# Varying a minibinder against a Corynebacterium DUF4303 protein

The target is a DUF4303 domain-containing protein from Corynebacterium.

Target sequence: MQKPFEDLSREFAASIAEVVDAHAGTFDGQKVTGLALCPADDHLVPYLGVVFAGDTDDPDAPIEEVYGQWSPEESGEEISNERLDAASNSTNDLASAWPEEGWASFGPLLRQALVEALGAPAVREALTRNGWDSFLYLFLAGEGVVDGESLPVLNPGRQADPDYRALERLTGV

Starting minibinder sequence: SKELYEKVEEVLKEVDPGLVEKAKEYGEEKAEELGEEAYEPSYYKMAIIGLSFRYPKAMEKVEEEVQ

Predicted structure:
């Protein structure tokens, strides 16, 4: 059972890195400040979203507003490719094949695989290569919160940054 | 199984009653995708798995209570 999640994590990491590279010039004129994985959203599969600094019409909006825009109706800028779509669809296949007696472990294992993928060297190198000074986070779209447990793991040494503190305010834990 | 689902449902009603209905909706959606009836064993499995998939924080709490 653990091997399917290891394979899934590798496919997510590779495909996310490819998608970041493919969008290197796509967002000229905007500052990418966040890269979010949104598990169990739209069609019940994870998807990848990009967050832009100051992406609000209200100049008085709190900083965290841009990071918490993920919902089925109001997703930020979703980015993808065929490989990432295949990885996302594999989570659905894995759920269908998962044994009932292991029900309590599916969610934690999926979350661990997604966190490992988002924080993988390939993803971090792609971000650096493309000048995306992004915070990495898992957005639990069904619950409307940032995953607080993984936030420091994904963003080591950044706890003093105002944007990190904004993400902390969105955790719900 | 139906028995496990009912146990999880009882605990979930205490933790977050609104998610019980969402679990049923997810199970129905997956049964439809697989061409299965809503009351088959796969429906109950997919309802429980769907919650762990969509609402991982709530289901961590449910697992703690079911223990």
């Amino acid at each position: 059972m653990q091997k399917p999640f290891e394979d899934l994590s590798r496919e997510f990491a590779a495909s996310i890195a490819e998608v970041v590279d493919a969008h290197a010039g796509t967002f000229d004129g905007q500052k990418v400040t966040g890269l979010a994985l949104c598990p169990a959203d739209d069609h019940l599969v994870p998807y990848l979203g990009v967050v832009f600094a100051g992406d609000t019409d209200d100049p008085d909006a709190p900083i965290e507003e841009v990071y918490g825009q993920w919902s089925p109706e109001e997703s930020g800028e979703e980015i993808s490719n065929e490989r990432l779509d295949a990885a996302s669809n594999s989570t659905n296949d894995l759920a269908s094949a998962w044994p009932e007696e292991g029900w309590a472990s599916f969610g934690p294992l999926l979350r661990q695989a997604l966190v490992e993928a988002l924080g993988a060297p390939a993803v971090r190198e792609a971000l650096t290569r493309n000048g995306w000074d992004s915070f990495l986070y898992l957005f639990l779209a069904g619950e409307g919160v940032v995953d607080g447990e993984s936030l420091p793991v994904l963003n080591p040494g950044r706890q003093a940054d105002p944007d990190y503190r904004a993400l902390e305010r969105l955790t719900g834990v | 199984s139906k028995e496990l689902y009912e146990k999880v449902e009882e605990v979930l009603k205490e933790v977050d009653p609104g998610l019980v209905e969402k679990a049923k909706e997810y199970g129905e959606e997956k049964a439809e995708e697989l061409g299965e009836e809503a009351y088959e064993p796969s429906y109950y499995k997919m309802a429980i798995i769907g919650l762990s998939f969509r609402y991982p924080k709530a289901m961590e709490k449910v697992e703690e209570e079911v223990q």

All structures and binding effects here are computed predictions, not measurements.

## 1. Y55I and P56A

What verdict would you give the binder changes Y55I and P56A? Very unfavourable: predicted binding falls far below the starting design, our first baseline.

The binder's loop residue Tyr55 rests against target Gly142 and Glu143, while neighbouring Pro56 meets target Leu140. The candidate cannot be placed reliably. Losing an aromatic ring and a rigid proline may unsettle the turn into helix 4.

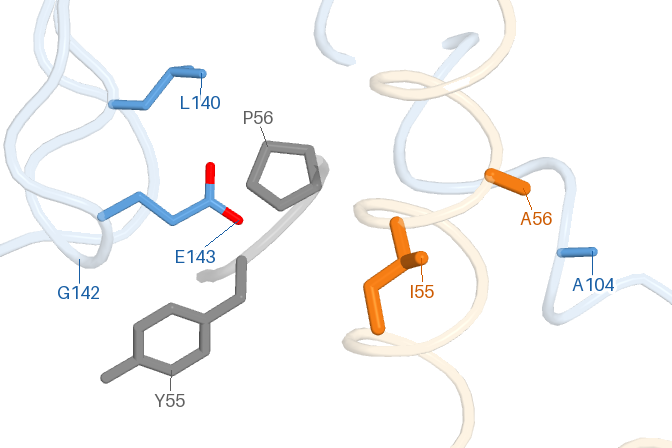
P56A and Y55I overlaid on the earlier pose, with old side chains gray, new ones orange and target residues, including Leu140, Gly142 and Glu143, blue. In every panel, a dashed line is a polar contact in that particular model; some don't hold up in repeat predictions, and the text doesn't count them.

## 2. A58I and E63L

Where does A58I with E63L land relative to the baseline? On par in predicted binding, so the baseline stays.

In binder helix 4, position 58 loses its backbone hydrogen bond to target Glu143, and position 63 leaves target Trp103 but keeps Ala104. The pose shifts, bringing binder Ile48 and Ser52 to target Ala104, which may offset the losses.

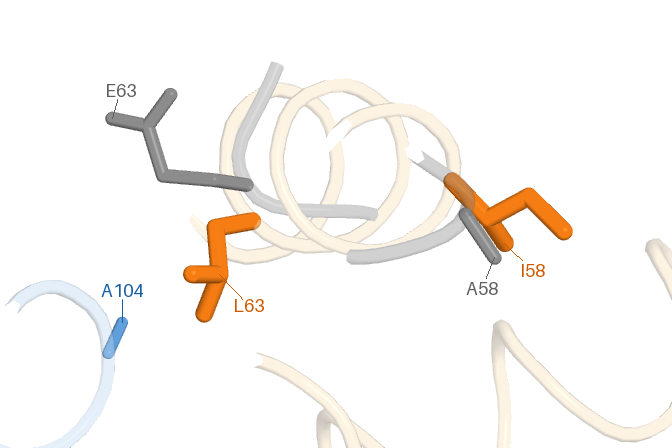
E63L and A58I with target Ala104, the old binder overlaid on the new pose.

## 3. M46Q and E60Y

Suppose someone swaps in M46Q and E60Y. Is that an upgrade? No, a predicted downgrade.

Binder Met46, in helix 3, lies against target Ala95 and Ser96, and binder Glu60 forms a salt bridge with target Arg111. Glutamine is more polar than methionine, and tyrosine lacks glutamate's charge. Without a dependable pose, neither change can be singled out.

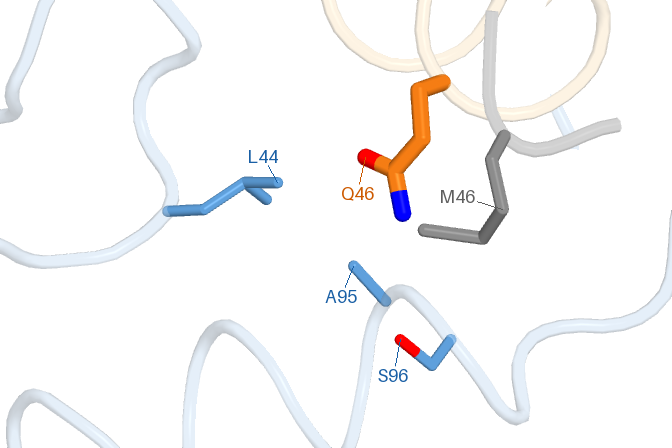
M46Q with target Leu44, Ala95 and Ser96.

## 4. G27A and M46K

Can G27A with M46K be regarded as beneficial? No, the pair is predicted to be detrimental.

Binder Gly27, in helix 2, has no consistent target partner, and the candidate's placement is uncertain. Both polar replacements of binder Met46 accompany losses, suggesting that target Ala95 and Ser96 prefer a nonpolar neighbour, though neither replacement comes alone.

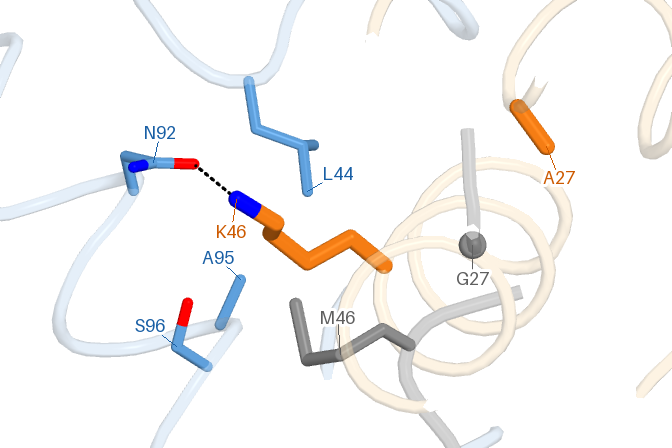
M46K and G27A with target Leu44, Asn92, Ala95 and Ser96.

## 5. S1E and M59R

Could S1E and M59R give the binder a tighter hold? No, the modelled hold is much looser.

The backbone of binder Ser1 hydrogen-bonds to target Glu100, and Met59 in binder helix 4 touches target Trp103. No clear pose emerges afterwards. The new glutamate may repel Glu100, while arginine may bring charge into a greasy contact.

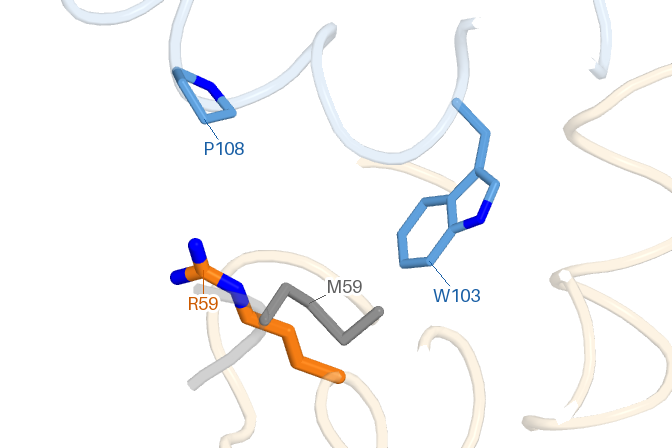
M59R with target Trp103 and Pro108.

## 6. F53E and P56Y

Would you keep F53E with P56Y or drop it? Drop it; predicted binding suffers badly.

Phe53, in binder helix 3, nestles against target Leu44, Val45 and Leu110. Burying glutamate among these hydrophobic residues is probably costly, and tyrosine replaces the compact proline beside target Leu140. The candidate finds no convincing pose.

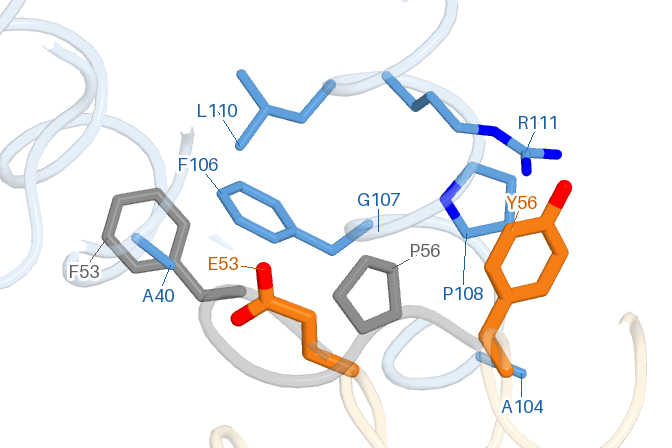
F53E and P56Y overlaid on the earlier pose, with target Phe106, Leu110 and Arg111.

## 7. I48R and K57M

What is the verdict on I48R and K57M? Unfavourable; predicted binding goes down.

Binder Ile48 leans on target Trp103, while binder Lys57 touches target Leu140 and Glu143, hydrogen-bonding to the latter through its backbone. The new arrangement is unclear, but adding charge at a hydrophobic contact and removing it beside an acid could both hurt.

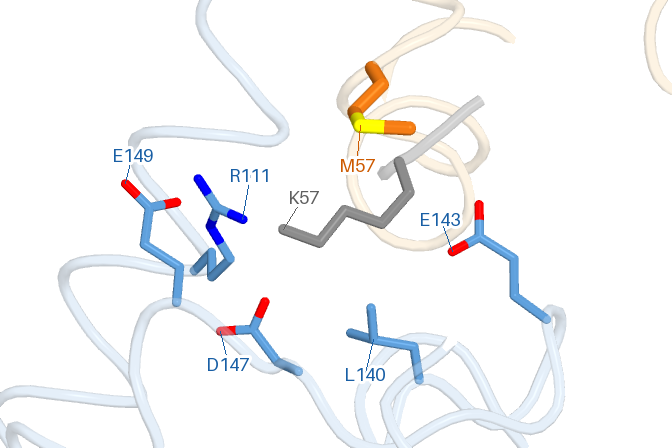
K57M overlaid on the earlier pose, with target Arg111, Leu140 and Glu143.

## 8. I49F and K57E

Where do I49F and K57E land against the baseline? Below it in predicted binding.

Ile49, in binder helix 3, fits against target Ala95, Trp98 and Phe106, where phenylalanine may be too bulky. Glutamate at binder position 57 may also repel target Glu143. There is no trustworthy pose to confirm either idea.

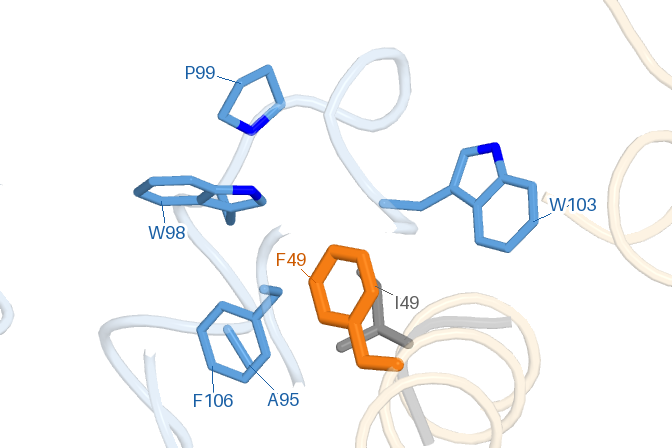
I49F with target Ala95, Trp98 and Phe106.

## 9. I48Y and E60N

Would swapping in I48Y and E60N be an upgrade? Yes, a predicted upgrade, and this candidate becomes the baseline.

Binder Tyr48 only grazes target Trp103, and binder Asn60 gives up the salt bridge to target Arg111. Those contacts do not explain the gain. It may arise elsewhere: binder Tyr5 now reaches target Glu100, and binder Ser52 touches target Ala104 and hydrogen-bonds to the Trp103 backbone.

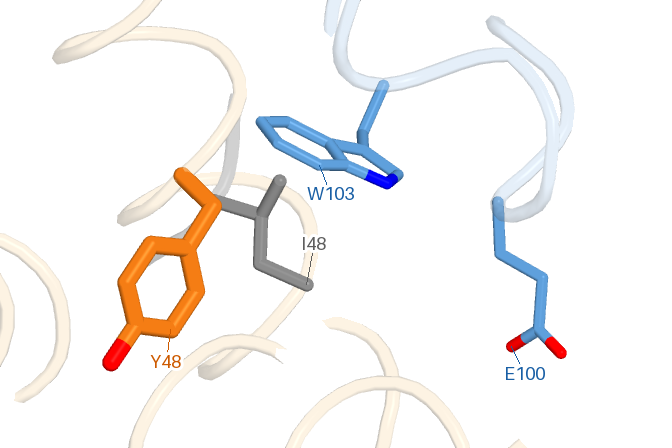
I48Y with target Glu100 and Trp103.

## 10. L51R and K57G

Are L51R and K57G beneficial for engaging the target? No, they are predicted to be highly detrimental.

Binder Leu51 has no regular target contact, while binder Lys57 bonds through its backbone to target Glu143. The candidate's pose is unresolved. Glycine may loosen the start of helix 4, and arginine could disturb the binder's own packing.

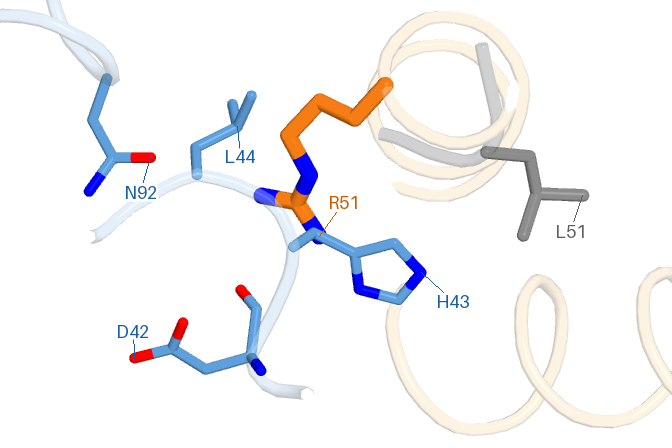
L51R overlaid on the earlier pose, with target Asp42, His43 and Leu44.

## 11. K45I and G50K

Could K45I and G50K tighten the hold? No, it is expected to be far looser.

In binder helix 3, Lys45 hydrogen-bonds to the backbone of target Ser96 and Trp98, which isoleucine's side chain cannot do. Binder Gly50 skims target His43 and Leu44, where a long, charged lysine may fit poorly. Modelling yields no reliable placement.

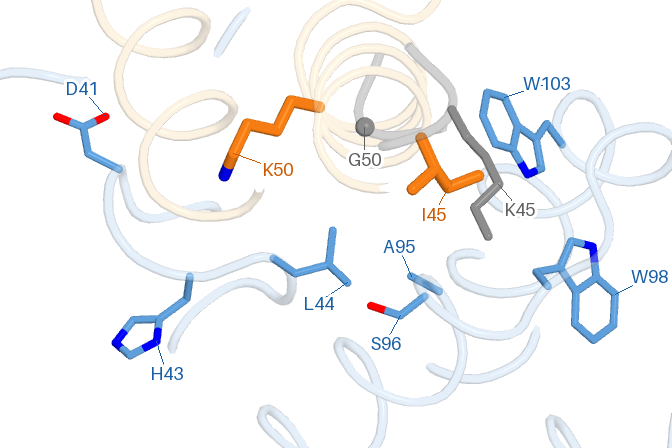
K45I and G50K with target His43, Leu44, Ser96 and Trp98.

## 12. F53W and K57N

Would you keep or drop F53W with K57N? Drop it; computed binding suffers.

Binder Trp53 retains much of phenylalanine's pocket and adds a hydrogen bond to the target His43 backbone, but loses target Leu44 and Gly107. Binder Asn57 loses the backbone bond to target Glu143. The larger ring may fit less well, though either change could be responsible.

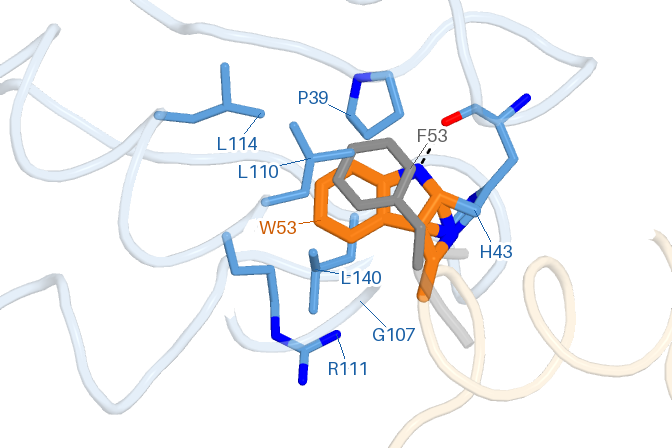
F53W with target Pro39, His43, Leu110, Arg111 and Leu114.

## 13. K22A and Y48I

What verdict would you give K22A and Y48I? Favourable; predicted binding goes up, and both carry forward.

The restored binder Ile48 sits against target Trp103 and Ala104, where tyrosine hardly engages, suggesting that the smaller, branched side chain fits better. Binder position 22 has no lasting contact either way, although helix-friendly alanine could contribute indirectly.

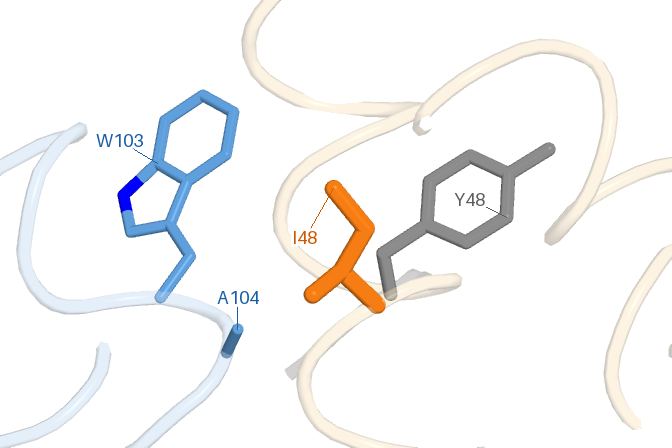
Y48I with target Trp103 and Ala104.

## 14. P41R and G50L

Where does P41R with G50L land relative to the baseline? Far above it in predicted binding, making this the new baseline.

Binder Pro41 merely brushes target Trp103; arginine lies against that ring and forms a salt bridge with target Glu100. Further along helix 3, binder Leu50 meets target Leu44, where glycine offers no side chain. Charge pairing and hydrophobic packing plausibly both help.

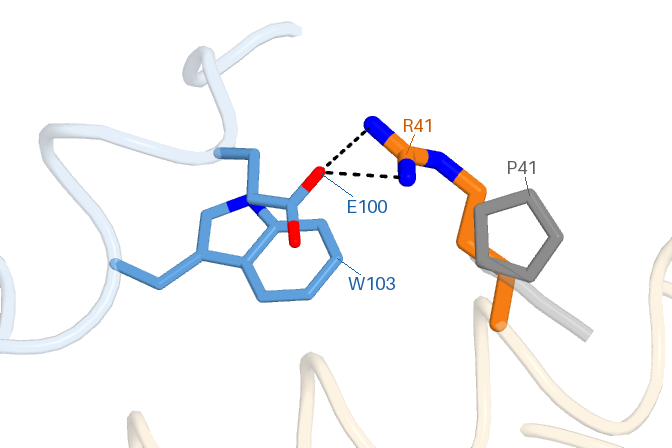
P41R with target Glu100 and Trp103.

## 15. Y5D and Y55I

Suppose Y5D and Y55I go in. Is that an upgrade? No, a steep predicted downgrade.

Tyr5, in binder helix 1, hydrogen-bonds to target Glu100 and touches Trp103. Aspartate loses both contacts and may repel Glu100. Binder Ile55 still meets target Gly142 and Glu143, which casts suspicion on Y5D, although Y55I also features in the first candidate's large drop.

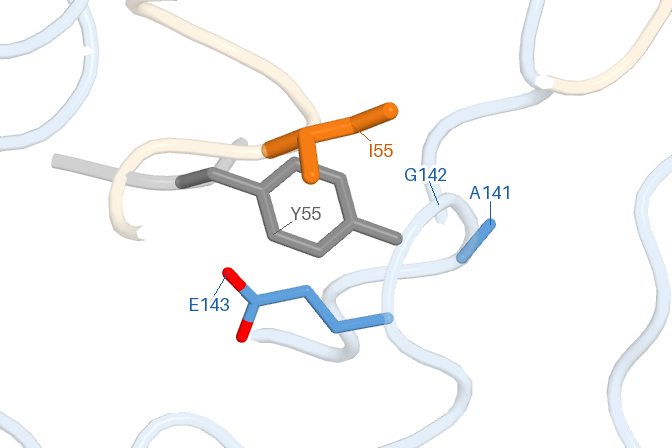
Y55I with target Ala141, Gly142 and Glu143.

## 16. A22L and F53Y

Can A22L and F53Y be counted as beneficial? No, they are strongly detrimental in the prediction.

Binder Leu22 settles against target Asp42 and His43, reaching further than alanine. However, binder Tyr53 loses target Leu44 and Leu140, and binder Leu50 also parts from Leu44. Tyrosine's hydroxyl may be unwelcome in this leucine-lined pocket.

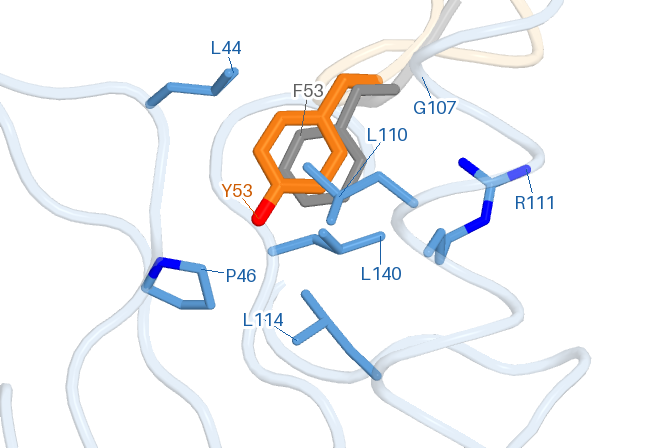
F53Y with target Leu44, Leu110, Leu114 and Leu140.

## 17. Y5K and R41P

Could Y5K and R41P give a tighter hold? No, the predicted hold is much weaker.

Binder Lys5 forms a salt bridge with target Glu100 but gives up tyrosine's contact with Trp103. Returning binder position 41 to proline removes arginine's salt bridge and most of its packing. A replacement charge pair apparently cannot make up for leaving target Trp103 less covered.

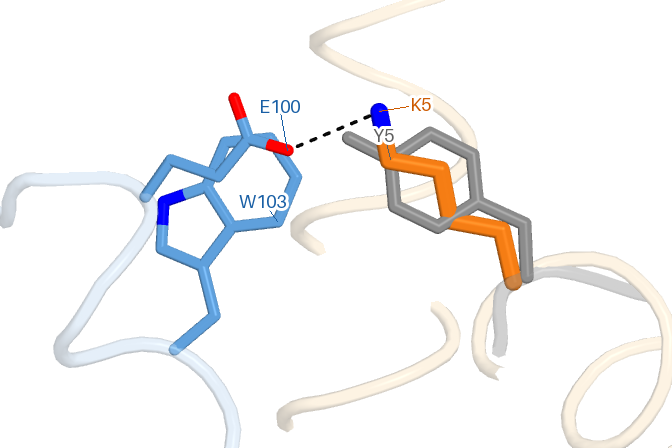
Y5K with target Glu100 and Trp103.

## 18. R41Y and A58R

Is R41Y with A58R one to keep or drop? Drop it; predicted binding falls sharply.

Binder Tyr41 still touches target Trp103 but cannot form the salt bridge with Glu100. Binder Arg58 loses alanine's backbone hydrogen bond to target Glu143. Since the second candidate loses that bond without a net cost, the missing salt bridge seems the likelier cause.

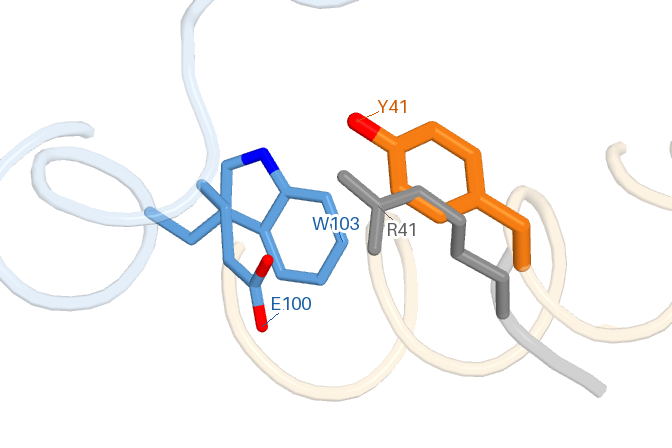
R41Y with target Glu100 and Trp103.

## 19. K45Y and R54Y

What is the verdict on K45Y and R54Y? Very unfavourable; computed binding drops steeply.

Binder Tyr45 preserves hydrogen bonds to the backbone of target Ala95 and Ser96. Binder Tyr54 trades arginine's bond to the target Ala141 backbone for bonds to Ala40 and His43. The rings may displace helix 3, since binder Ile49 and Leu50 lose target Trp103 and Leu44, respectively.

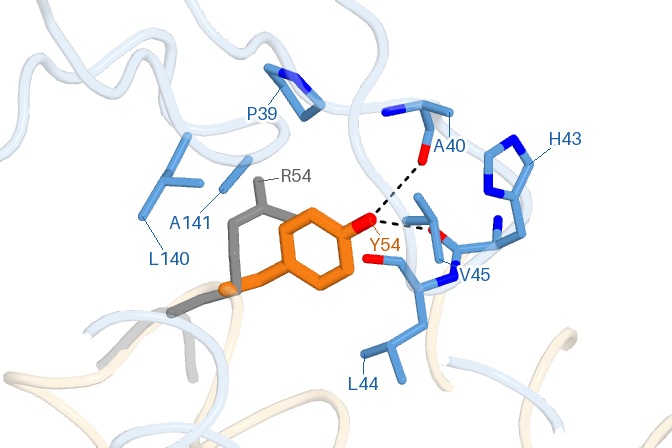
R54Y with target Ala40, His43 and Ala141.

## What this target wants from a binder

The best design overall is candidate 14, predicted to bind far better than the start. It carries K22A, P41R, G50L and E60N, with position 48 back at isoleucine.

Final sequence: SKELYEKVEEVLKEVDPGLVEAAKEYGEEKAEELGEEAYERSYYKMAIILLSFRYPKAMNKVEEEVQ

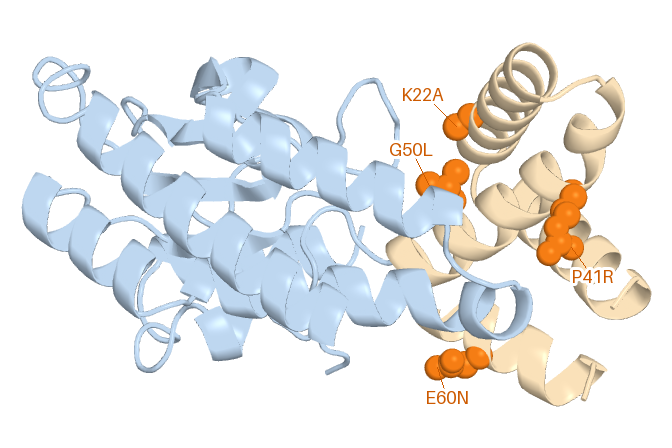
The final complex, with the target pale blue, the binder pale orange and side chains that differ from the start as orange spheres.

The predictions favour a hydrophobic face on binder helix 3: Ile48 and Ile49 against target Trp103, Leu50 against target Leu44, and Phe53 in the pocket lined by target Leu44, Leu110, Leu114 and Leu140.

Around that face, they favour side chains that combine packing with polar bonds. Binder Arg41 and Tyr5 each engage target Glu100 and Trp103, while binder Lys45 and Arg54 reach the target backbone. Binder Tyr55 and the backbone of Lys57 and Ala58 hold target Glu143. The starting salt bridge to target Arg111 appears dispensable.

Because the changes come in pairs, preferences at single positions remain inferences. Still, the predictions argue against polar or larger replacements for binder Phe53, acids near target Glu100 or Glu143, polar replacements for binder Met46, and tyrosine in place of the binder's basic residues at 41, 45 and 54.